The target is a DUF4232 domain-containing protein from Streptomyces.

Target sequence: MRIRTASVAAVTLGATVFAVTAGGSASASSIKGVGAAGTRCTAADVDIRIQPSNHDASNGGPATGLVRVRNTSGSDCTLDGFPGFKAVEGAQSVTAHHAGSAGSTITLLPGAEADSSLTYSNVNFRPGSGGSKLCAVNTDTVQIVLPGEKRAVNAKVMEGGIDNGRLILCGQPNVSAFALGGK

Starting binder: MLTRNHIKRLVHRGGQDFLKAVQERKGELTEKEEKLLDKYHAKLVKELTARAKELNRTSSASTPELVREFRKIRKEEVEKAVEEFFEELYAQQ

Structure prediction before any mutation:
């Protein structure tokens, strides 16, 4: 509350203050907006991409992709929990369930990445005949809500390492809590 | 080079794009029409797989370039499959 006062006293300038350079810290005492353990990553801090699976469900298991977040800002930021996930195609949409434990708070240094595992089906078959059916969505429009944020942002879908991919979901997917990514 | 799994995913999208294009033009299909749809879907998947493997054999381009080239092929083959499906569908009426 009482913070604005950058004047925090030491500033009187003139003076001499000789306030030491370490003391320049005194002026730094007006730091604001710092969260409990650090500042939460916001949409402005990050780039968000969807990496579809190279392994599809036809191989006997669900497809596994990623919601990948890279810190493109110059400062550390944190992610704590699950992304909100909604894929939209026209009037159709699919939201993800949260799966697994909530995990730990992730601190994301500039340039670092975090991943949420995306587990989904990309095959849909008619009962009886086994012929292929259209999946629930086939879209490049994927809305992501970062943990603790309210506003959704659009994520790019990758295909073969380039953009303009589409995500094919044949039912409700699952997303995990964010963990530090790597590879 | 396109990996085996890349080819599967790229081709699967082509199959879904075909189904979407058919549904947008006709909507619901009868059981007989679904059998015809399955025929053309399977033919398309087979053709796209063959074309992706051919790209791997005949091109030294980078993986992103191969994906871009395959997207052109996929669009053309999906459009062709849709037209052939409807041509045969209406010939049976």
């Amino acid at each position: 509350m009482r913070i604005r006062t950058a004047s925090v006293a030491a500033v009187t300038l003139g003076a001499t203050v000789f306030a030491v350079t370490a003391g320049g810290s005194a002026s730094a005492s007006s730091i604001k907006g710092v969260g409990a353990a650090g500042t939460r990553c916001t949409a402005a801090d990050v780039d968000i991409r969807i990496q579809p699976s190279n392994h599809d469900a036809s191989n006997g298991g669900p497809a596994t992709g990623l919601v990948r977040v890279r810190n493109t800002s110059g400062s550390d930021c944190t992610l704590d929990g699950f992304p909100g996930f909604k894929a939209v195609e026209g009037a159709q949409s699919v939201t993800a369930h949260h799966a697994g434990s909530a995990g730990s708070t992730i601190t994301l240094l500039p340039g670092a990445e975090a991943d949420s595992s995306l587990t989904y089906s990309n095959v849909n078959f008619r009962p009886g005949s086994g012929g292929s059916k259209l999946c629930a969505v086939n879209t490049d429009t994927v809305q992501i809500v970062l943990p603790g944020e309210k506003r959704a942002v659009n994520a790019k879908v990758m295909e073969g390492g380039i953009d303009n991919g589409r995500l094919i979901l044949c039912g409700q997917p699952n997303v995990s809590a964010f963990a530090l990514g790597g590879k | 080079m396109l990996t085996r799994n890349h080819i599967k995913r790229l081709v699967h999208r082509g199959g879904q794009d075909f189904l979407k294009a058919v549904q947008e033009r006709k909507g619901e299909l009868t059981e007989k029409e679904e059998k015809l749809l399955d025929k053309y879907h399977a033919k398309l998947v087979k053709e796209l797989t063959a074309r992706a493997k051919e790209l791997n054999r005949t091109s030294s381009a980078s993986t992103p370039e191969l994906v871009r080239e395959f997207r052109k092929i996929r669009k053309e083959e999906v459009e062709k499959a849709v037209e052939e499906f409807f041509e045969e569908l209406y010939a049976q009426q």

All structures and binding outcomes here are computed predictions, with no experiments behind them.

## Variant 1: L19Y

Would L19Y hurt how this binder sticks to the target? Yes, it's predicted to hurt badly. Leu19, on the binder's first helix, rests against a target loop at Ser132, Lys133 and Leu134. With tyrosine there, the binder has no reliable docked position. The larger, rigid ring may not fit where leucine does.

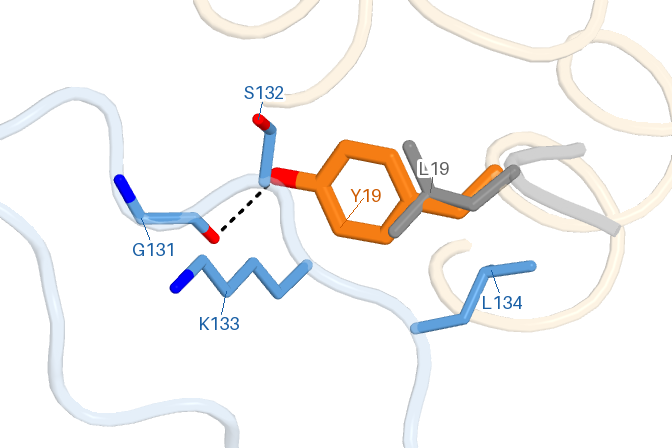
L19Y beside target residues Gly131 to Leu134, with the old side chain in gray, the new one in orange and the target's residues in blue. Dashes in these pictures mark polar contacts in a single prediction; the text follows the consensus of the predictions, so the two can differ.

## Variant 2: Q16N

How does Q16N affect the thermodynamic favorability of binding? The predicted favorability drops sharply. The binder's Gln16 hydrogen-bonds to the backbone of target Lys133 and Cys135 and lies against Leu134, Cys135 and Ile168. Asparagine keeps the amide but is one carbon shorter, probably too short to reach that backbone, and no convincing complex emerges.

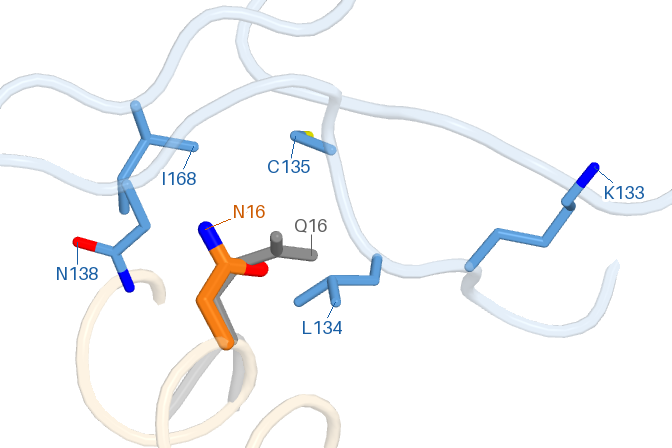
Q16N overlaid on the earlier pose, near target Lys133, Leu134, Cys135 and Ile168.

## Variant 3: H12M and L37F

What do H12M and L37F do to the strength of the complex? They are expected to weaken it greatly. The binder's His12 hydrogen-bonds to the backbone of target Asn122, while Leu37 on helix 2 only grazes the target's Arg126. Methionine cannot replace that hydrogen bond, which may be why the docking becomes uncertain, though the bulkier Phe37 could also be responsible.

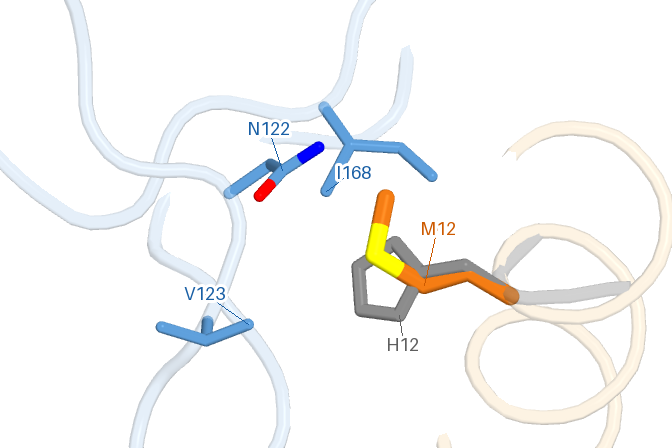
H12M overlaid on the earlier pose, near target Asn122, Val123 and Ile168.

## Variant 4: H12N and K53R

Do H12N and K53R strengthen the binder's hold? No, predicted binding gets weaker. The binder's Asn12 keeps the hydrogen bond to target Asn122 but loses histidine's snug contact with it. Binder position 53 has no lasting target contact as lysine or arginine. Elsewhere, the binder's Val67 meets target Glu159, and its Arg9 loses a hydrogen bond to target Asn54. These small changes don't single out either edit.

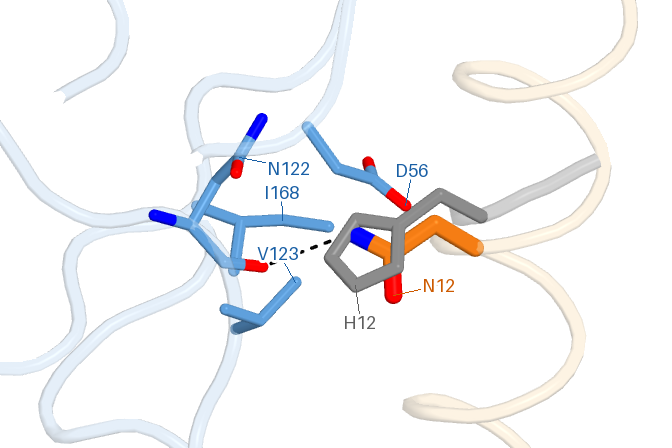
H12N near target Asp56, Asn122, Val123 and Ile168.

## Variant 5: H6I

Is H6I enhancing, neutral or detrimental for affinity? It is predicted to be enhancing, and this variant becomes the current lead. Binder position 6 sits at the fringe of the interface, where histidine brushes target Gly160 and isoleucine brushes Asn54. The binder's Arg9 also loses its hydrogen bond to Asn54, so the contacts don't explain the gain.

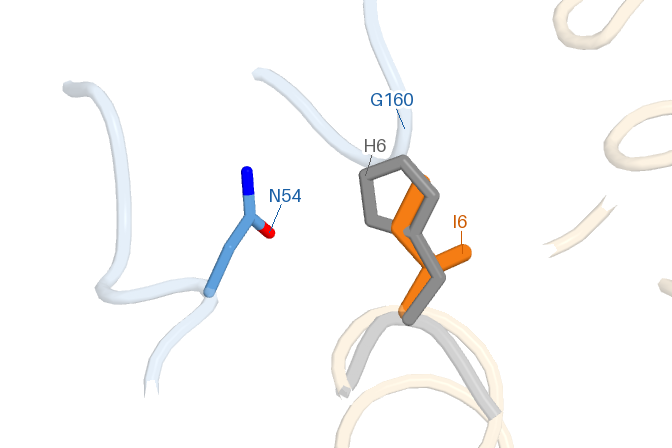
H6I with target Asn54 and Gly160.

## Variant 6: Q16G and K20M

Would Q16G and K20M hurt binding? Yes, severely, according to the prediction. Glycine removes the Gln16 side chain that grips the target's backbone, and it tends to destabilize helices. Methionine removes the charge behind the salt bridge from the binder's Lys20 to target Glu89. Either loss could explain why the binder finds no dependable placement.

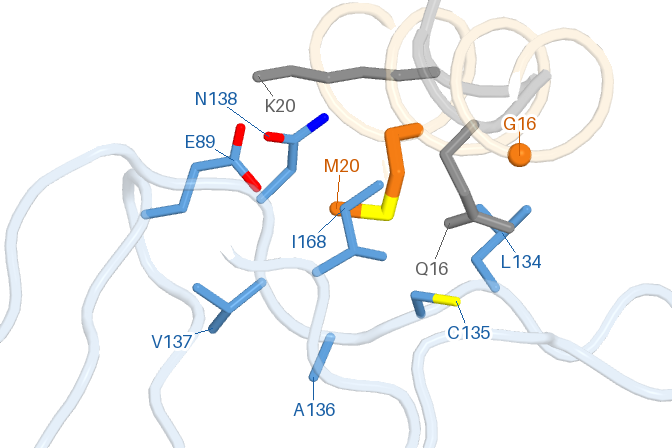
Q16G and K20M near target Glu89, Leu134, Cys135 and Ile168.

## Variant 7: L19W and K20R

How do L19W and K20R affect the favorability of binding? It falls steeply in the model, and the binder shifts position. Its Trp19 touches target Val123 instead of the Ser132 to Leu134 loop, and its Arg20 lies against target Asn138 without the Glu89 salt bridge. The binder's His12 trades its hydrogen bond to target Asn122 for one to Asp56. As with tyrosine, a large ring at position 19 may be the trouble, although the edits aren't tested separately.

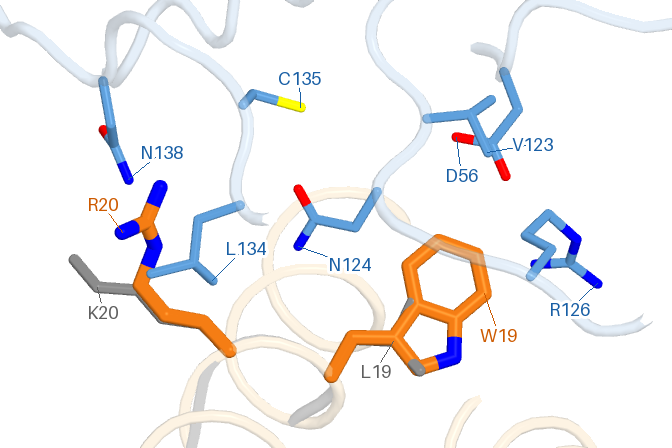
L19W and K20R with the old binder overlaid on the new pose, near target Val123, Leu134 and Asn138.

## Variant 8: R71L

What does R71L do to the strength of the complex? It weakens the modelled complex drastically. Arg71, on the binder's third helix, forms a salt bridge with target Glu159, leans on Ile162 and Asn164, and hydrogen-bonds to the backbone of Asp163 and Asn164. Leucine can make none of those polar contacts, a plausible reason why no trustworthy docking remains.

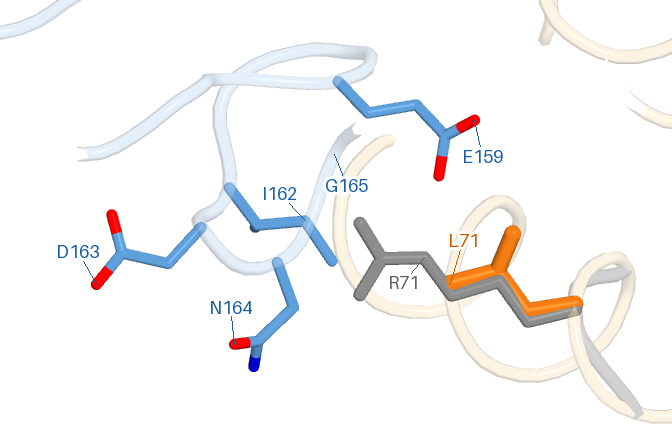
R71L overlaid on the earlier pose, near target Glu159, Ile162, Asp163 and Asn164.

## Variant 9: K8V and E34D

Do K8V and E34D tighten the binder's hold? No, binding is expected to be far weaker. In the current lead, Lys8 forms a salt bridge with target Asp56, and Glu34 forms one with target Arg126. Valine is uncharged and poorly suited to helices, while aspartate keeps the charge but shortens its reach. The binder's placement becomes unclear, and either edit could be the cause.

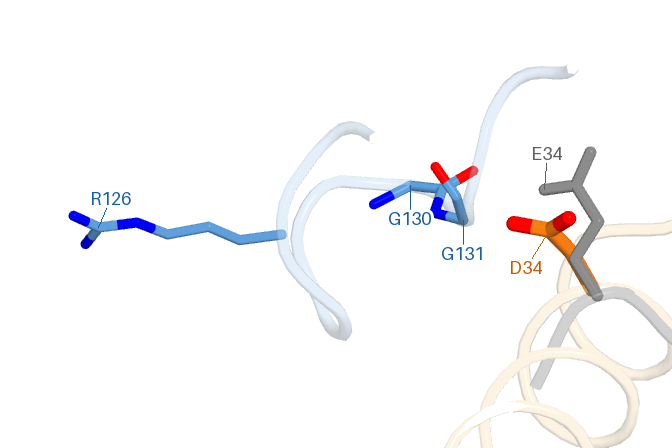
E34D near target Arg126, Gly130 and Gly131.

## Variant 10: K20H and D38Y

Are K20H and D38Y enhancing, neutral or detrimental? The prediction is strongly detrimental, with no credible bound arrangement. The binder's Lys20 pairs with target Glu89, and its Asp38 with target Arg126. Histidine is mostly neutral and tyrosine is uncharged, so the pair probably gives up both salt bridges.

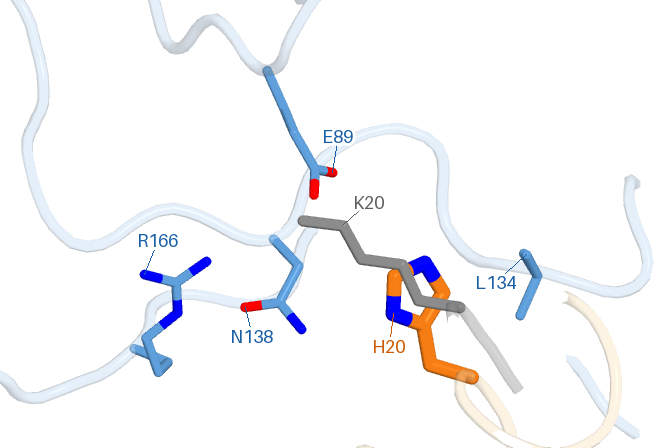
K20H near target Glu89, Leu134, Asn138 and Arg166.

## Variant 11: K8G and H12N

Would K8G and H12N hurt how the binder sticks? No, they are predicted to help, and this variant becomes the current lead. The binder's Gly8 gives up the salt bridge to target Asp56 and just skims His55. Its Asn12 keeps the backbone hydrogen bond to target Asn122 and now touches His55 instead of Ile168.

Nearby, the binder's Asn5 gains contact with target Ser53 and a hydrogen bond to the His55 backbone. The target's Glu159 switches its salt bridge from binder Arg71 and Arg74 to Arg9, and the binder's Asp17 loses its hydrogen bond to target Asn138. Smaller side chains may let helix 1 settle closer to His55. Since H12N also appears in the weaker variant 4, its value may depend on the edits around it.

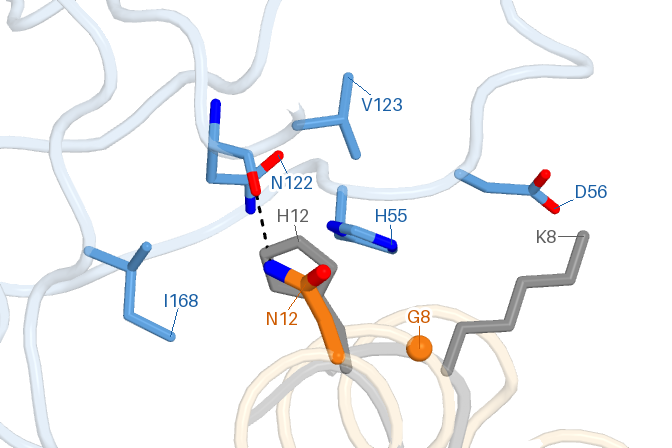
K8G and H12N near target His55, Asp56 and Asn122.

## Variant 12: R71Y and E76K

How do R71Y and E76K affect the favorability of binding? The computed favorability goes up, making this the current lead. By now the binder's Arg71 has lost its salt bridge, and it rests on target Asn164 and hydrogen-bonds to its backbone. Tyr71 also hydrogen-bonds to Asn164, which leucine's side chain could not do. The binder's Asp17 regains its bond to target Asn138. Binder position 76 stays off the interface, but an indirect contribution from E76K can't be excluded.

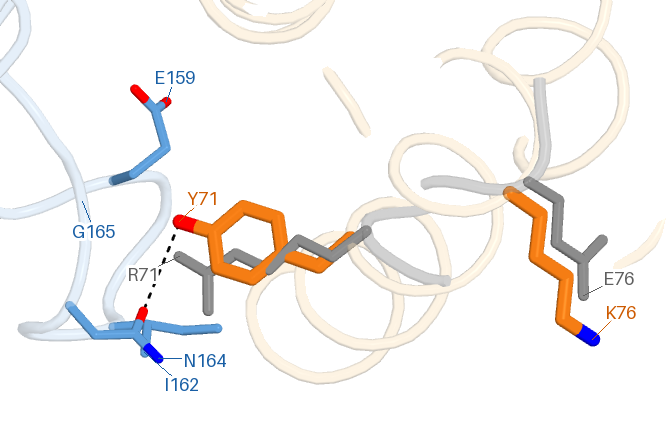
R71Y and E76K, with target Glu159, Ile162, Asn164 and Gly165.

## Variant 13: P64I

What does P64I do to the strength of the complex? It is predicted to weaken it considerably. Pro64, in the binder's third helix, sits against target Gly161 and Ile162. Isoleucine is also nonpolar, yet the binder no longer docks convincingly. Its branching close to the backbone may crowd the target loop or disturb the helix.

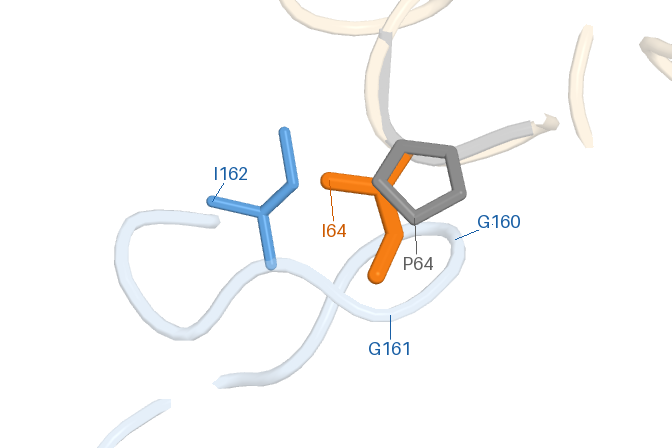
P64I overlaid on the earlier pose, near target Gly160, Gly161 and Ile162.

## Variant 14: L19F and D38L

Do L19F and D38L strengthen the binder's hold? No, predicted binding is much weaker, and the bound position is uncertain. Phe19 puts another ring where leucine meets the target's Ser132 to Leu134 loop, and Leu38 cannot form aspartate's salt bridge to target Arg126. Both changes echo earlier setbacks, so neither can take the blame alone.

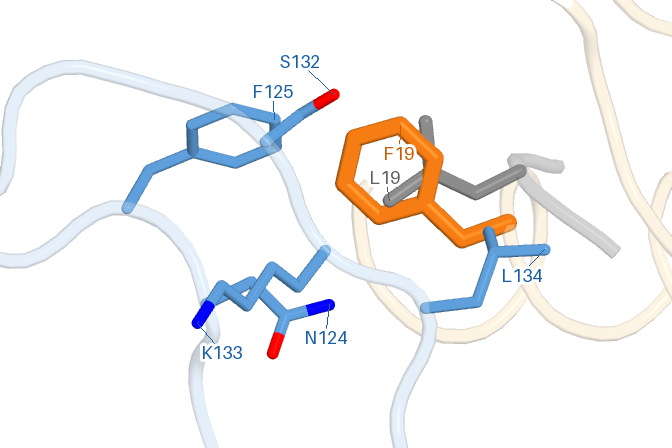
L19F near target Phe125, Ser132, Lys133 and Leu134.

## Variant 15: N5F

Is N5F enhancing, neutral or detrimental for affinity? It is modelled as detrimental. The binder's Asn5 hydrogen-bonds to target Asn54 and the His55 backbone. Phenylalanine lies across Asn54, His55 and Asp56 without those bonds, and the binder's Arg9 and Asn12 lose touch with His55. Its Tyr71 gains contact with target Asn164, apparently too little to compensate. The patch around Asn54 seems to prefer a small polar partner.

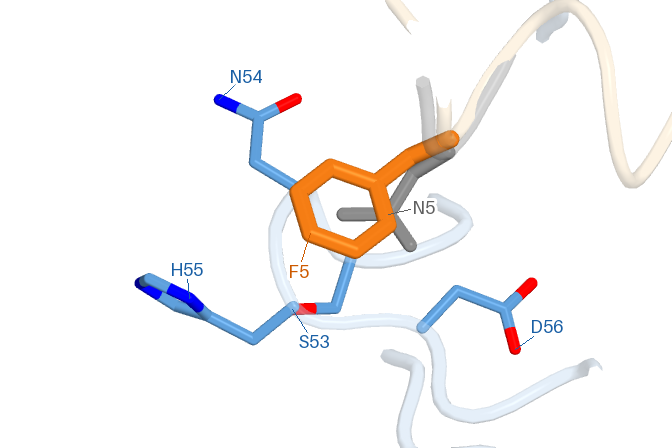
N5F beside target Ser53, Asn54, His55 and Asp56.

## Variant 16: P64E and R68Q

Would P64E and R68Q hurt binding? No, the prediction shows no real effect, and the current lead stays. The binder's Glu64 still touches target Gly161 and Ile162, and Gln68 touches Ile162 as arginine did. Its Tyr71 gains contact with target Asn164, while Asp17 loses its bond to target Asn138. Proline is therefore not essential here, and glutamate may fit where isoleucine doesn't because it is slimmer near the backbone.

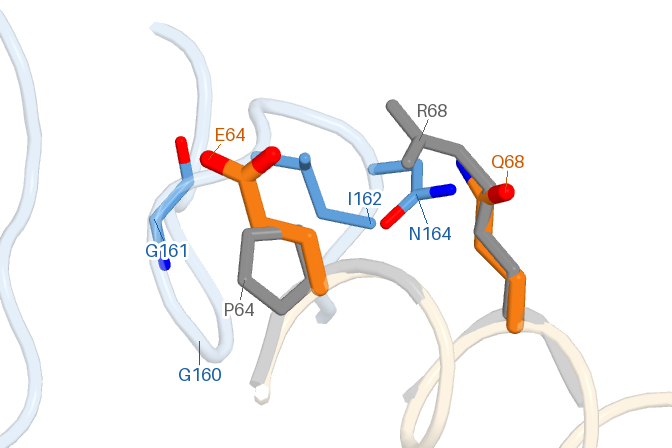
P64E and R68Q near target Gly160, Gly161, Ile162 and Asn164.

## The resulting design

The best design is variant 12, which carries H6I, K8G, H12N, R71Y and E76K and is predicted to bind far better than the starting binder.

Its sequence: MLTRNIIGRLVNRGGQDFLKAVQERKGELTEKEEKLLDKYHAKLVKELTARAKELNRTSSASTPELVREFYKIRKKEVEKAVEEFFEELYAQQ

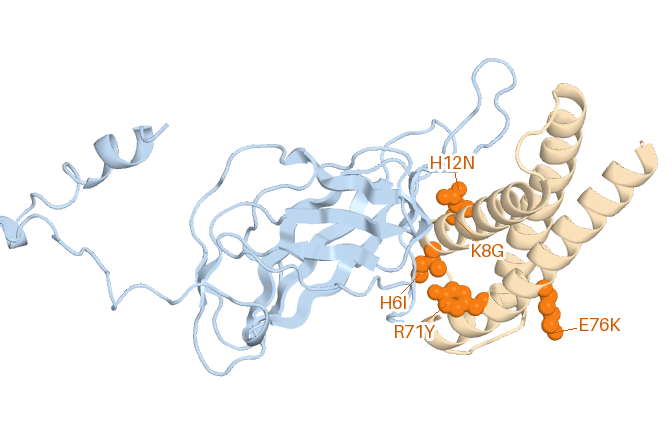
The whole final complex, with the target in pale blue, the binder in pale orange and the side chains that differ from the start as orange spheres.

## What this target wants

The predictions favor a binder anchored by helix 1. The clearest preferences are glutamine at position 16, long enough to reach the backbone of target Lys133 and Cys135, and leucine at 19, against the neighboring loop. Asn5 supplies hydrogen bonds near target Asn54 and His55, and Asn12, favored together with Gly8, bonds to the Asn122 backbone.

The favored charge pairs are binder Arg9 with target Glu159, Lys20 with Glu89, and Glu34 and Asp38 with Arg126, although none is tested in isolation. On helix 3, the predictions tolerate proline or glutamate at 64 and arginine or glutamine at 68, both facing target Ile162. They favor a hydrogen-bonding side chain such as tyrosine at 71, facing Asn164.

They argue against aromatic rings at binder positions 5 and 19, a shorter side chain at 16, isoleucine at 64 and leucine at 71.